# Mutating a minibinder against a PadR family regulator

The target is a bacterial transcriptional regulator of the PadR family.

Target sequence: MTVAASRRTELLRGVLDLCLLAVISESPAYGYEMTKRLGDRGLVRVGEGSIYPLLGRLERDGLVETYRARSSNGGPPRKYYRPSQAGRVALAIGLPEWRATRDAVDAVLASARIEGAS

Starting binder: MESIEELLEKMREIIARKDIGDTKEMQEVLRQLIKKLKDDEEARRVLELFLRILKKADPKDYREVFKVGFKRLIRFFKQKGFIPEDVEEDQ

Modelled complex:
């Protein structure tokens, strides 16, 4: 993959970031809770090892805030994430941007021919 | 009347300031953008949400909200075809 990677590659990275922002906008969460919420909506195979680099980027970009608290189930304090004010802006603008991209991709894929269909 | 690109340059200038004491000037730029783009309901809604967030922002967050909002707004405007693809997204 070149330095001038396709916009599709960059969009795929941005989609997961947007998903994480959306999930924590419902209520603050730590890593395991995020993977569970994503999986409950069909984004299985997105484990904690996959999301922590994304969370690091979101934190460096100022899109999330963190605090430590115990979960309702007890155990050691966990690092909880919630959207920052900037993160709320990113989510608000990112949703229509994603919808337009989704619709364009769907339109292209709708022309696909699948050999062997009856 | 100022063009969309001139209004975006005003946003860039506000973000570049050494100190950002309030959000009033940024709010005014957003209001002018809303007026220019009122016939695009999606753009108007995005800009109104940004404006609402600015009105409630904590002073410690002003610069970050401005920078993130500006960068994301540029991307959105490119996608809508309001501005050329080569407009710089950074502050």
């Amino acid at each position: 993959m070149t330095v001038a990677a396709s916009r599709r590659t960059e969009l795929l990275r941005g989609v997961l970031d947007l998903c994480l922002l959306a999930v924590i906008s419902e209520s603050p969460a730590y890593g395991y809770e995020m993977t569970k919420r994503l999986g409950d909506r069909g984004l299985v195979r997105v484990g904690e090892g996959s999301i922590y680099p994304l969370l690091g980027r979101l934190e460096r970009d100022g899109l999330v805030e963190t605090y430590r608290a115990r979960s309702s189930n007890g155990g050691p304090p966990r690092k909880y994430y919630r959207p920052s004010q900037a993160g709320r802006v990113a989510l608000a603008i990112g949703l229509p941007e994603w919808r337009a991209t989704r619709d364009a991709v769907d339109a292209v894929l709708a022309s696909a021919r699948i050999e062997g269909a009856s | 009347m100022e063009s969309i690109e001139e209004l975006l340059e005003k946003m860039r200038e506000i973000i570049a300031r050494k100190d950002i004491g309030d959000t009033k000037e940024m709010q005014e730029v957003l209001r002018q953008l809303i007026k220019k783009l009122k016939d695009d309901e999606e753009a108007r809604r995005v800009l109104e949400l940004f404006l609402r967030i600015l009105k409630k922002a904590d002073p410690k967050d002003y610069r970050e909200v401005f920078k993130v909002g500006f960068k994301r707004l540029i991307r959105f405007f490119k996608q809508k075809g309001f501005i050329p693809e080569d407009v710089e997204e950074d502050q």

Every structure and outcome below is a computed prediction, with no experimental measurement behind it.

## Q79L

Binder Q79, on helix 4, lies against target E97 and hydrogen bonds to its backbone and to target T101. Is predicted binding lost with Q79L?

Result: No, it improves, and Q79L enters the parent sequence, the best design so far. Leucine gives up both hydrogen bonds but rests on target E97 and A100, suggesting that nonpolar packing is worth more here.

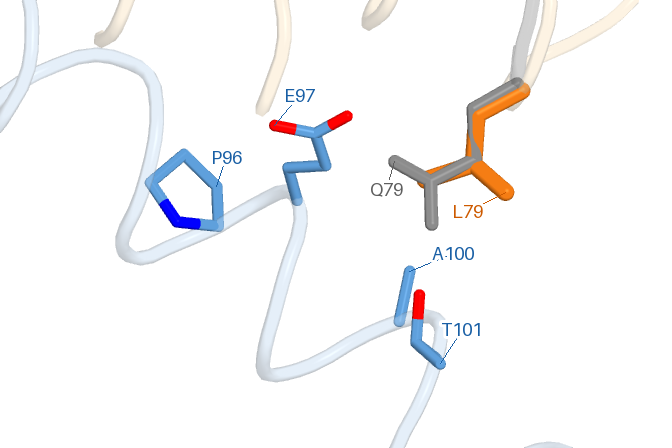
Q79L with the old side chain in gray, the new one in orange, and target P96, E97, A100 and T101 in blue. The close-ups each come from a single predicted structure, whose polar contacts are dashed; the discussion ignores those that don't recur across predictions.

## R75Q + F76Y

On binder helix 4, R75 forms a salt bridge with target E97, while F76 touches target I93 and P96. Is R75Q + F76Y predicted to strengthen or weaken binding?

Result: Predicted to weaken it, so the parent sequence stays. Tyrosine adds contact with E97, but glutamine hardly reaches that residue. The lost salt bridge is a plausible cause, though the pair cannot prove it.

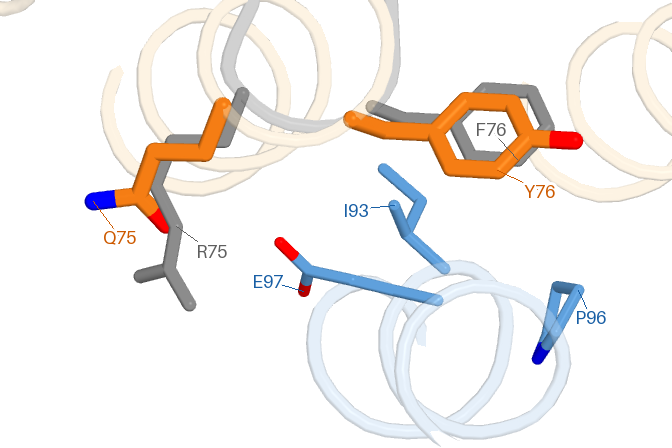
R75Q + F76Y beside target I93, P96 and E97.

## R72E

Binder R72, also on helix 4, lies across target A90 and I93. Would R72E be expected to bind better or worse than the parent sequence?

Result: Far worse, and it is dropped. The variant cannot be placed reliably on the target. One possibility is that the new negative charge repels nearby target E97.

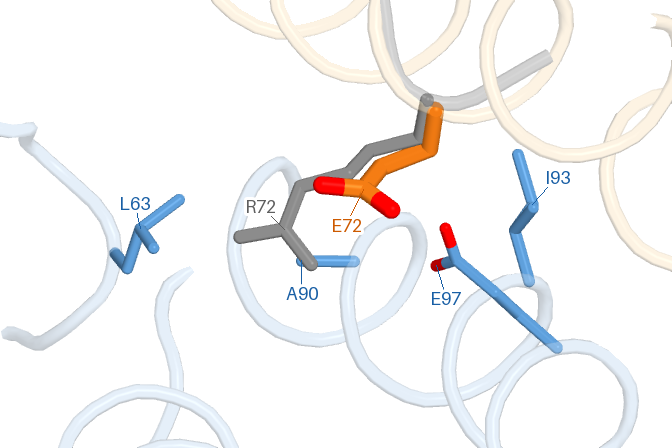
R72E laid onto the parent's pose, with target L63, A90, I93 and E97.

## V68T

Binder V68, on helix 4, nestles against target L63, A86 and A90. Does V68T improve the modelled fit?

Result: No, predicted binding is about the same, and valine stays. Threonine keeps A86 and A90 but loses L63. Its similar branched shape probably makes it an adequate substitute.

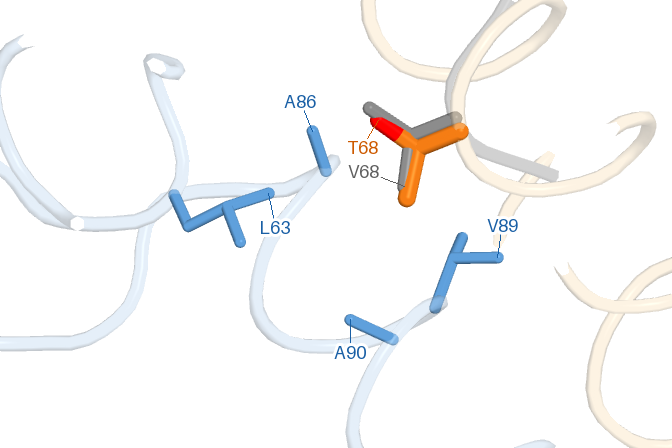
V68T among target L63, A86, V89 and A90.

## I53W + D61T

Binder I53, on helix 3, contacts target R88 and V89. Binder D61, on helix 4, sits near another negative charge, target E65. Is predicted binding lost with I53W + D61T?

Result: Yes, it declines sharply, and neither mutation is kept. Tryptophan meets the same two residues, and threonine grazes target Q85. Elsewhere, binder F50 gains target I93 and binder R72 bridges to target E97, while binder F76 and L79 lose target I93 and A100, respectively. The bulky tryptophan may be shifting the interface, but its effect is not isolated.

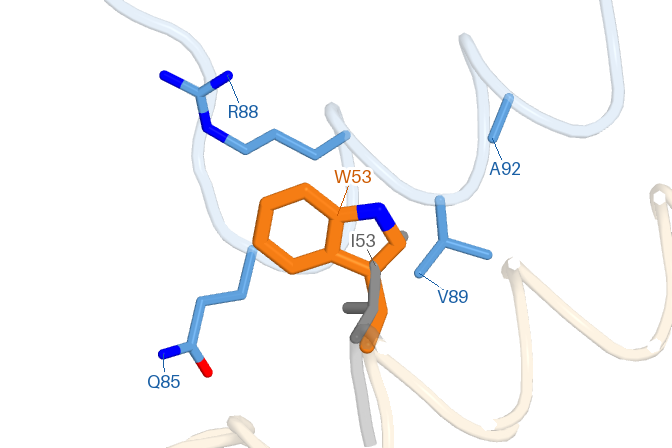
I53W beside target Q85, R88, V89 and A92.

## D61N + F76Y

Binder D61 still sits near target E65, and binder F76 rests on target I93 and P96. Is D61N + F76Y predicted to strengthen or weaken binding?

Result: Predicted to strengthen it, and both mutations are carried forward. Asparagine removes the like charge and hydrogen bonds to target Q85, while tyrosine keeps the ring's contacts and adds target E97. Binder K56 and D58 also gain backbone hydrogen bonds to Q85, and binder L73 meets I93. Charge relief, new bonds and wider packing could all contribute.

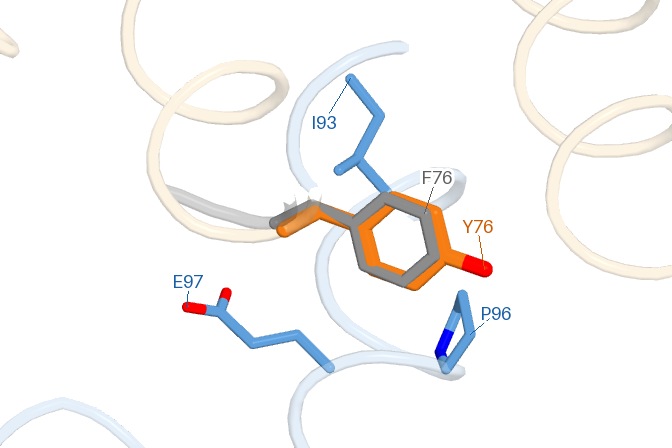
F76Y against target I93, P96 and E97.

## E42K + L73D

Binder E42, on helix 3, touches target P96, and binder L73, on helix 4, touches target I93. Would E42K + L73D be expected to bind better or worse than the parent sequence?

Result: Far worse, so both are discarded. No dependable bound arrangement emerges. Aspartate is probably costly against nonpolar I93, and lysine may be repelled by target R99.

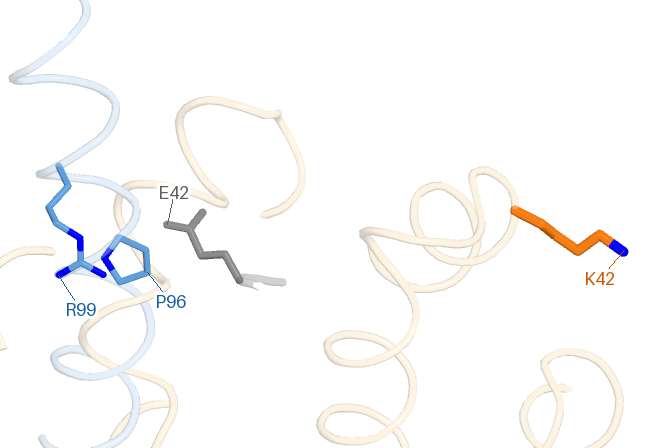
E42K superimposed on the parent's pose, near target P96 and R99.

## V68T with N61 and Y76 present

In the updated parent sequence, binder V68 still contacts target L63, A86 and A90. Does V68T improve the modelled fit in this setting?

Result: No, predicted binding is essentially unchanged, and valine remains. Threonine holds all three contacts this time, which suggests that its hydroxyl is tolerated but adds little.

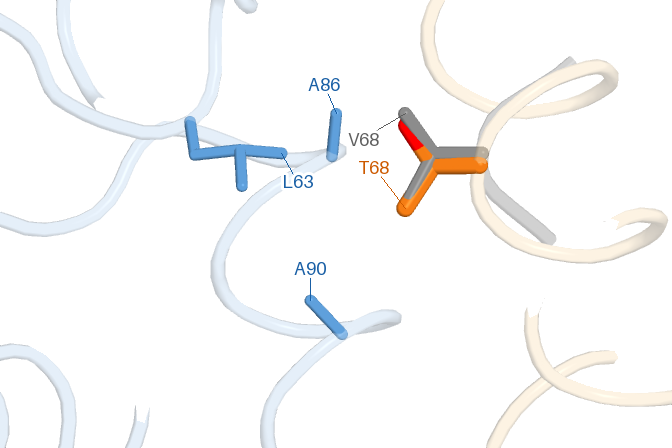
V68T with target L63, A86 and A90.

## L73M + Y76R

Binder L73 and Y76 both touch target I93, and the tyrosine also covers target P96 and E97. Is predicted binding lost with L73M + Y76R?

Result: Yes, it falls steeply, and the parent sequence stands. The complex is too uncertain to assign contacts. Replacing a leucine and an aromatic ring with flexible chains may undo the packing around I93.

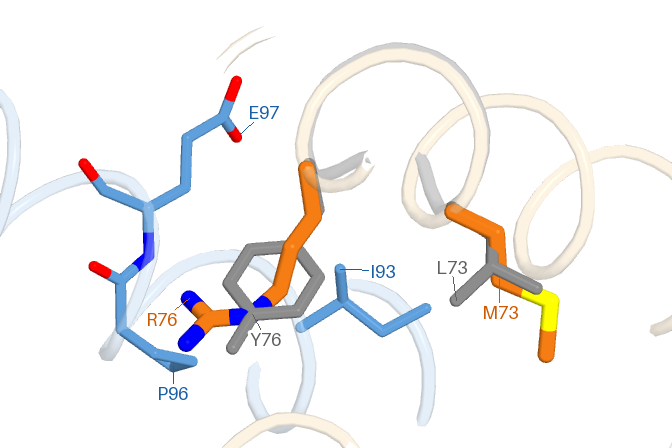
L73M + Y76R laid onto the parent's pose, with target I93, P96 and E97.

## D58E

Binder D58, in the loop between helices 3 and 4, makes a backbone hydrogen bond to target Q85. Is D58E predicted to strengthen or weaken binding?

Result: Neither; predicted binding stays about the same, and aspartate is retained. The bond survives, presumably because a backbone interaction depends little on side chain length.

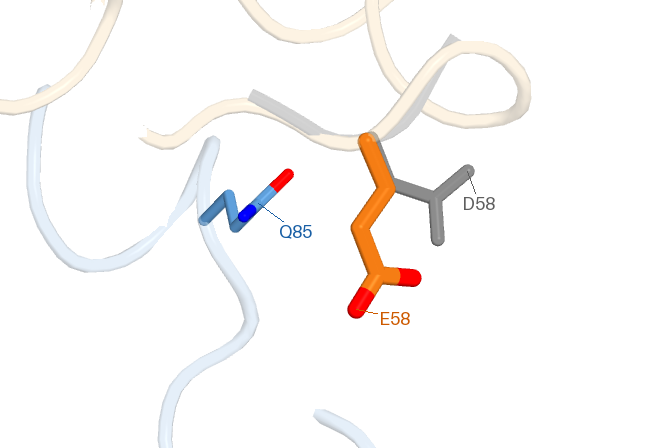
D58E next to target Q85.

## G69A + L79M

On binder helix 4, G69 only skims target V89 and I93, while L79 rests on target E97 and A100. Would G69A + L79M be expected to bind better or worse than the parent sequence?

Result: Much worse, and neither is adopted. Both positions keep their partners, and binder E64 gains target G62, so the contacts do not explain the drop.

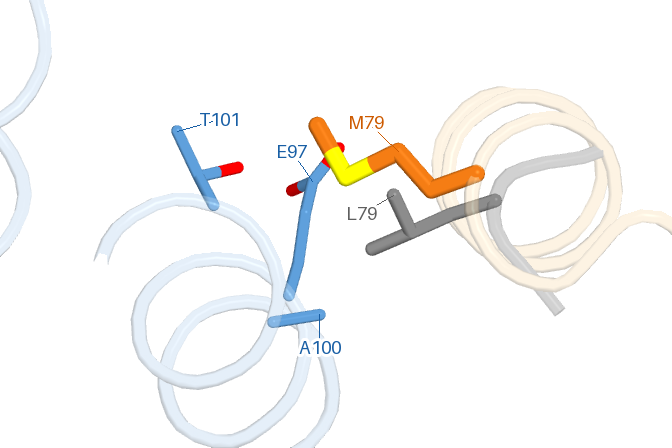
L79M beside target E97, A100 and T101.

## R17Q + V46A

Binder R17 lies in a loop with no consistent target contact. Binder V46, on helix 3, presses on target I93 and P96. Does R17Q + V46A improve the modelled fit?

Result: Yes, predicted binding improves, and both join the parent sequence. Q17 still has no regular partner, and alanine just brushes target A92, I93 and P96, but binder E42 gains a salt bridge with target R99. The smaller side chain may let helix 3 settle differently, though R17Q could contribute indirectly.

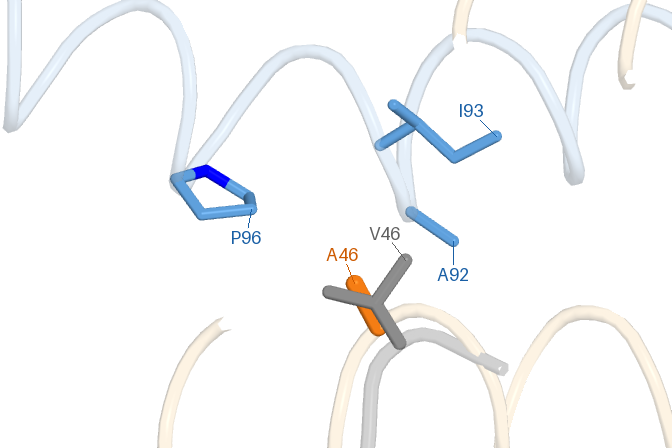
V46A facing target A92, I93 and P96.

## D58E + P84G

Binder D58 bonds through its backbone to target Q85, while binder P84, in a later loop, makes no lasting contact. Is predicted binding lost with D58E + P84G?

Result: No, it is preserved at about the same level, and neither mutation is kept. The Q85 bond persists and glycine finds no stable partner, so neither side chain appears important to the interface.

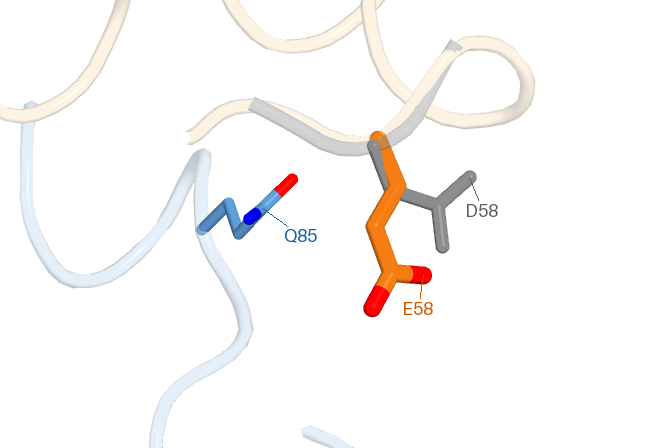
D58E alongside target Q85.

## F50M

Binder F50, on helix 3, leans on target V89. Is F50M predicted to strengthen or weaken binding?

Result: Predicted to weaken it, so phenylalanine stays. Methionine also touches V89, leaving no lost contact to blame. A broad, rigid ring may simply fill this space better.

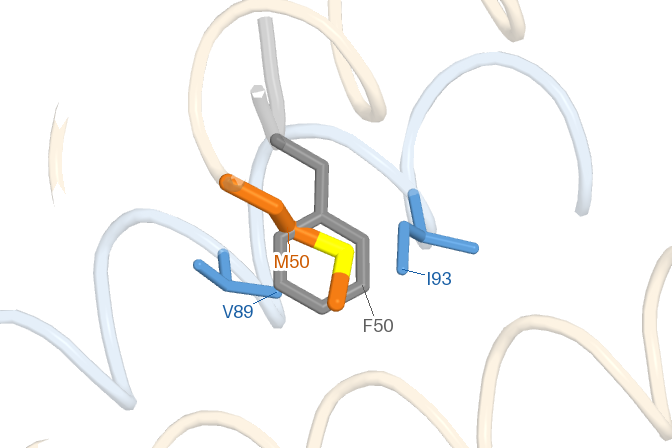
F50M near target V89 and I93.

## R72A

Binder R72 spans target A90 and I93. Would R72A be expected to bind better or worse than the parent sequence?

Result: Neither; it comes out about the same, and arginine is retained. Alanine keeps only I93. Since the long, positive side chain seems dispensable, the earlier R72E penalty more likely reflects adding an acid than losing arginine.

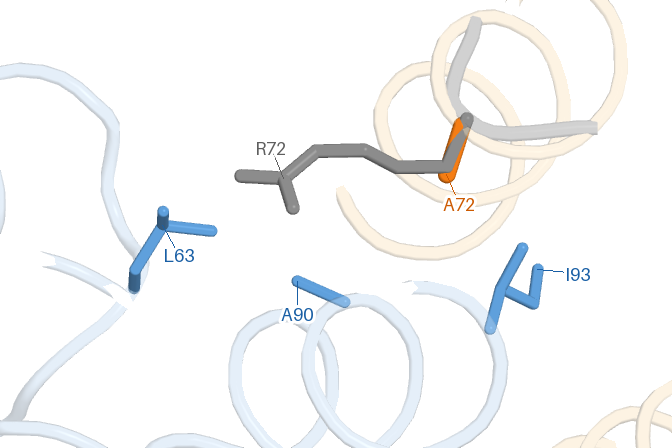
R72A with target L63, A90 and I93.

## K56E + V68T

Binder K56, on helix 3, makes a backbone hydrogen bond to target Q85, and binder V68 touches target L63, A86 and A90. Does K56E + V68T improve the modelled fit?

Result: No, predicted binding is roughly unchanged, and the pair is left out. Glutamate keeps the bond and adds a salt bridge to target R88. Threonine loses L63, while binder E64 hydrogen bonds to the backbone of target G62. The new polar contacts may only repay the cost of shedding water.

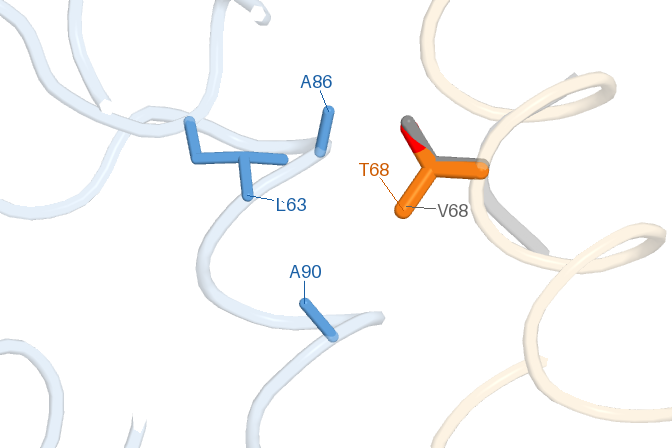
V68T amid target L63, A86 and A90.

## The final design

The best design carries R17Q + V46A + D61N + F76Y + Q79L. It has a confidently modelled interface and is predicted to bind far better than the starting binder.

Final sequence: MESIEELLEKMREIIAQKDIGDTKEMQEVLRQLIKKLKDDEEARRALELFLRILKKADPKNYREVFKVGFKRLIRYFKLKGFIPEDVEEDQ

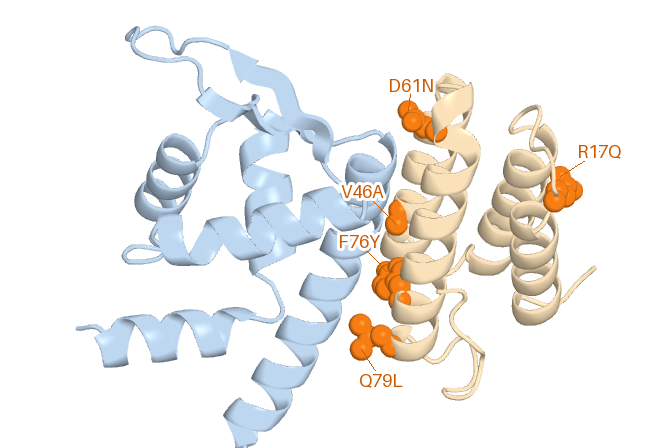
The final complex, with the target in pale blue, the binder in pale orange and the mutated side chains as orange spheres.

## What this target wants

The predictions favor nonpolar packing along the target helix running from Q85 to T101. Binder L49, F50 and I53 cover target R88, V89 and A92, while binder V65 and V68 surround target A86. Further along, binder L73, Y76 and L79 cover target I93, P96, E97 and A100. The preferred binder side chains are aromatic at 50 and 76, leucine at 73 and 79, and valine or threonine at 68. Alanine at 46 is favored, though tested only with R17Q.

Polar contacts frame this patch. Binder E42 and R75 pair with target R99 and E97, respectively, and target Q85 bonds to the binder's neutral N61 and its backbone at 56 and 58.

The predictions argue against glutamate at binder position 72 and methionine at 50. They also disfavor R75Q + F76Y, I53W + D61T, E42K + L73D, L73M + Y76R and G69A + L79M, although these warnings apply to the pairs rather than to any single mutation.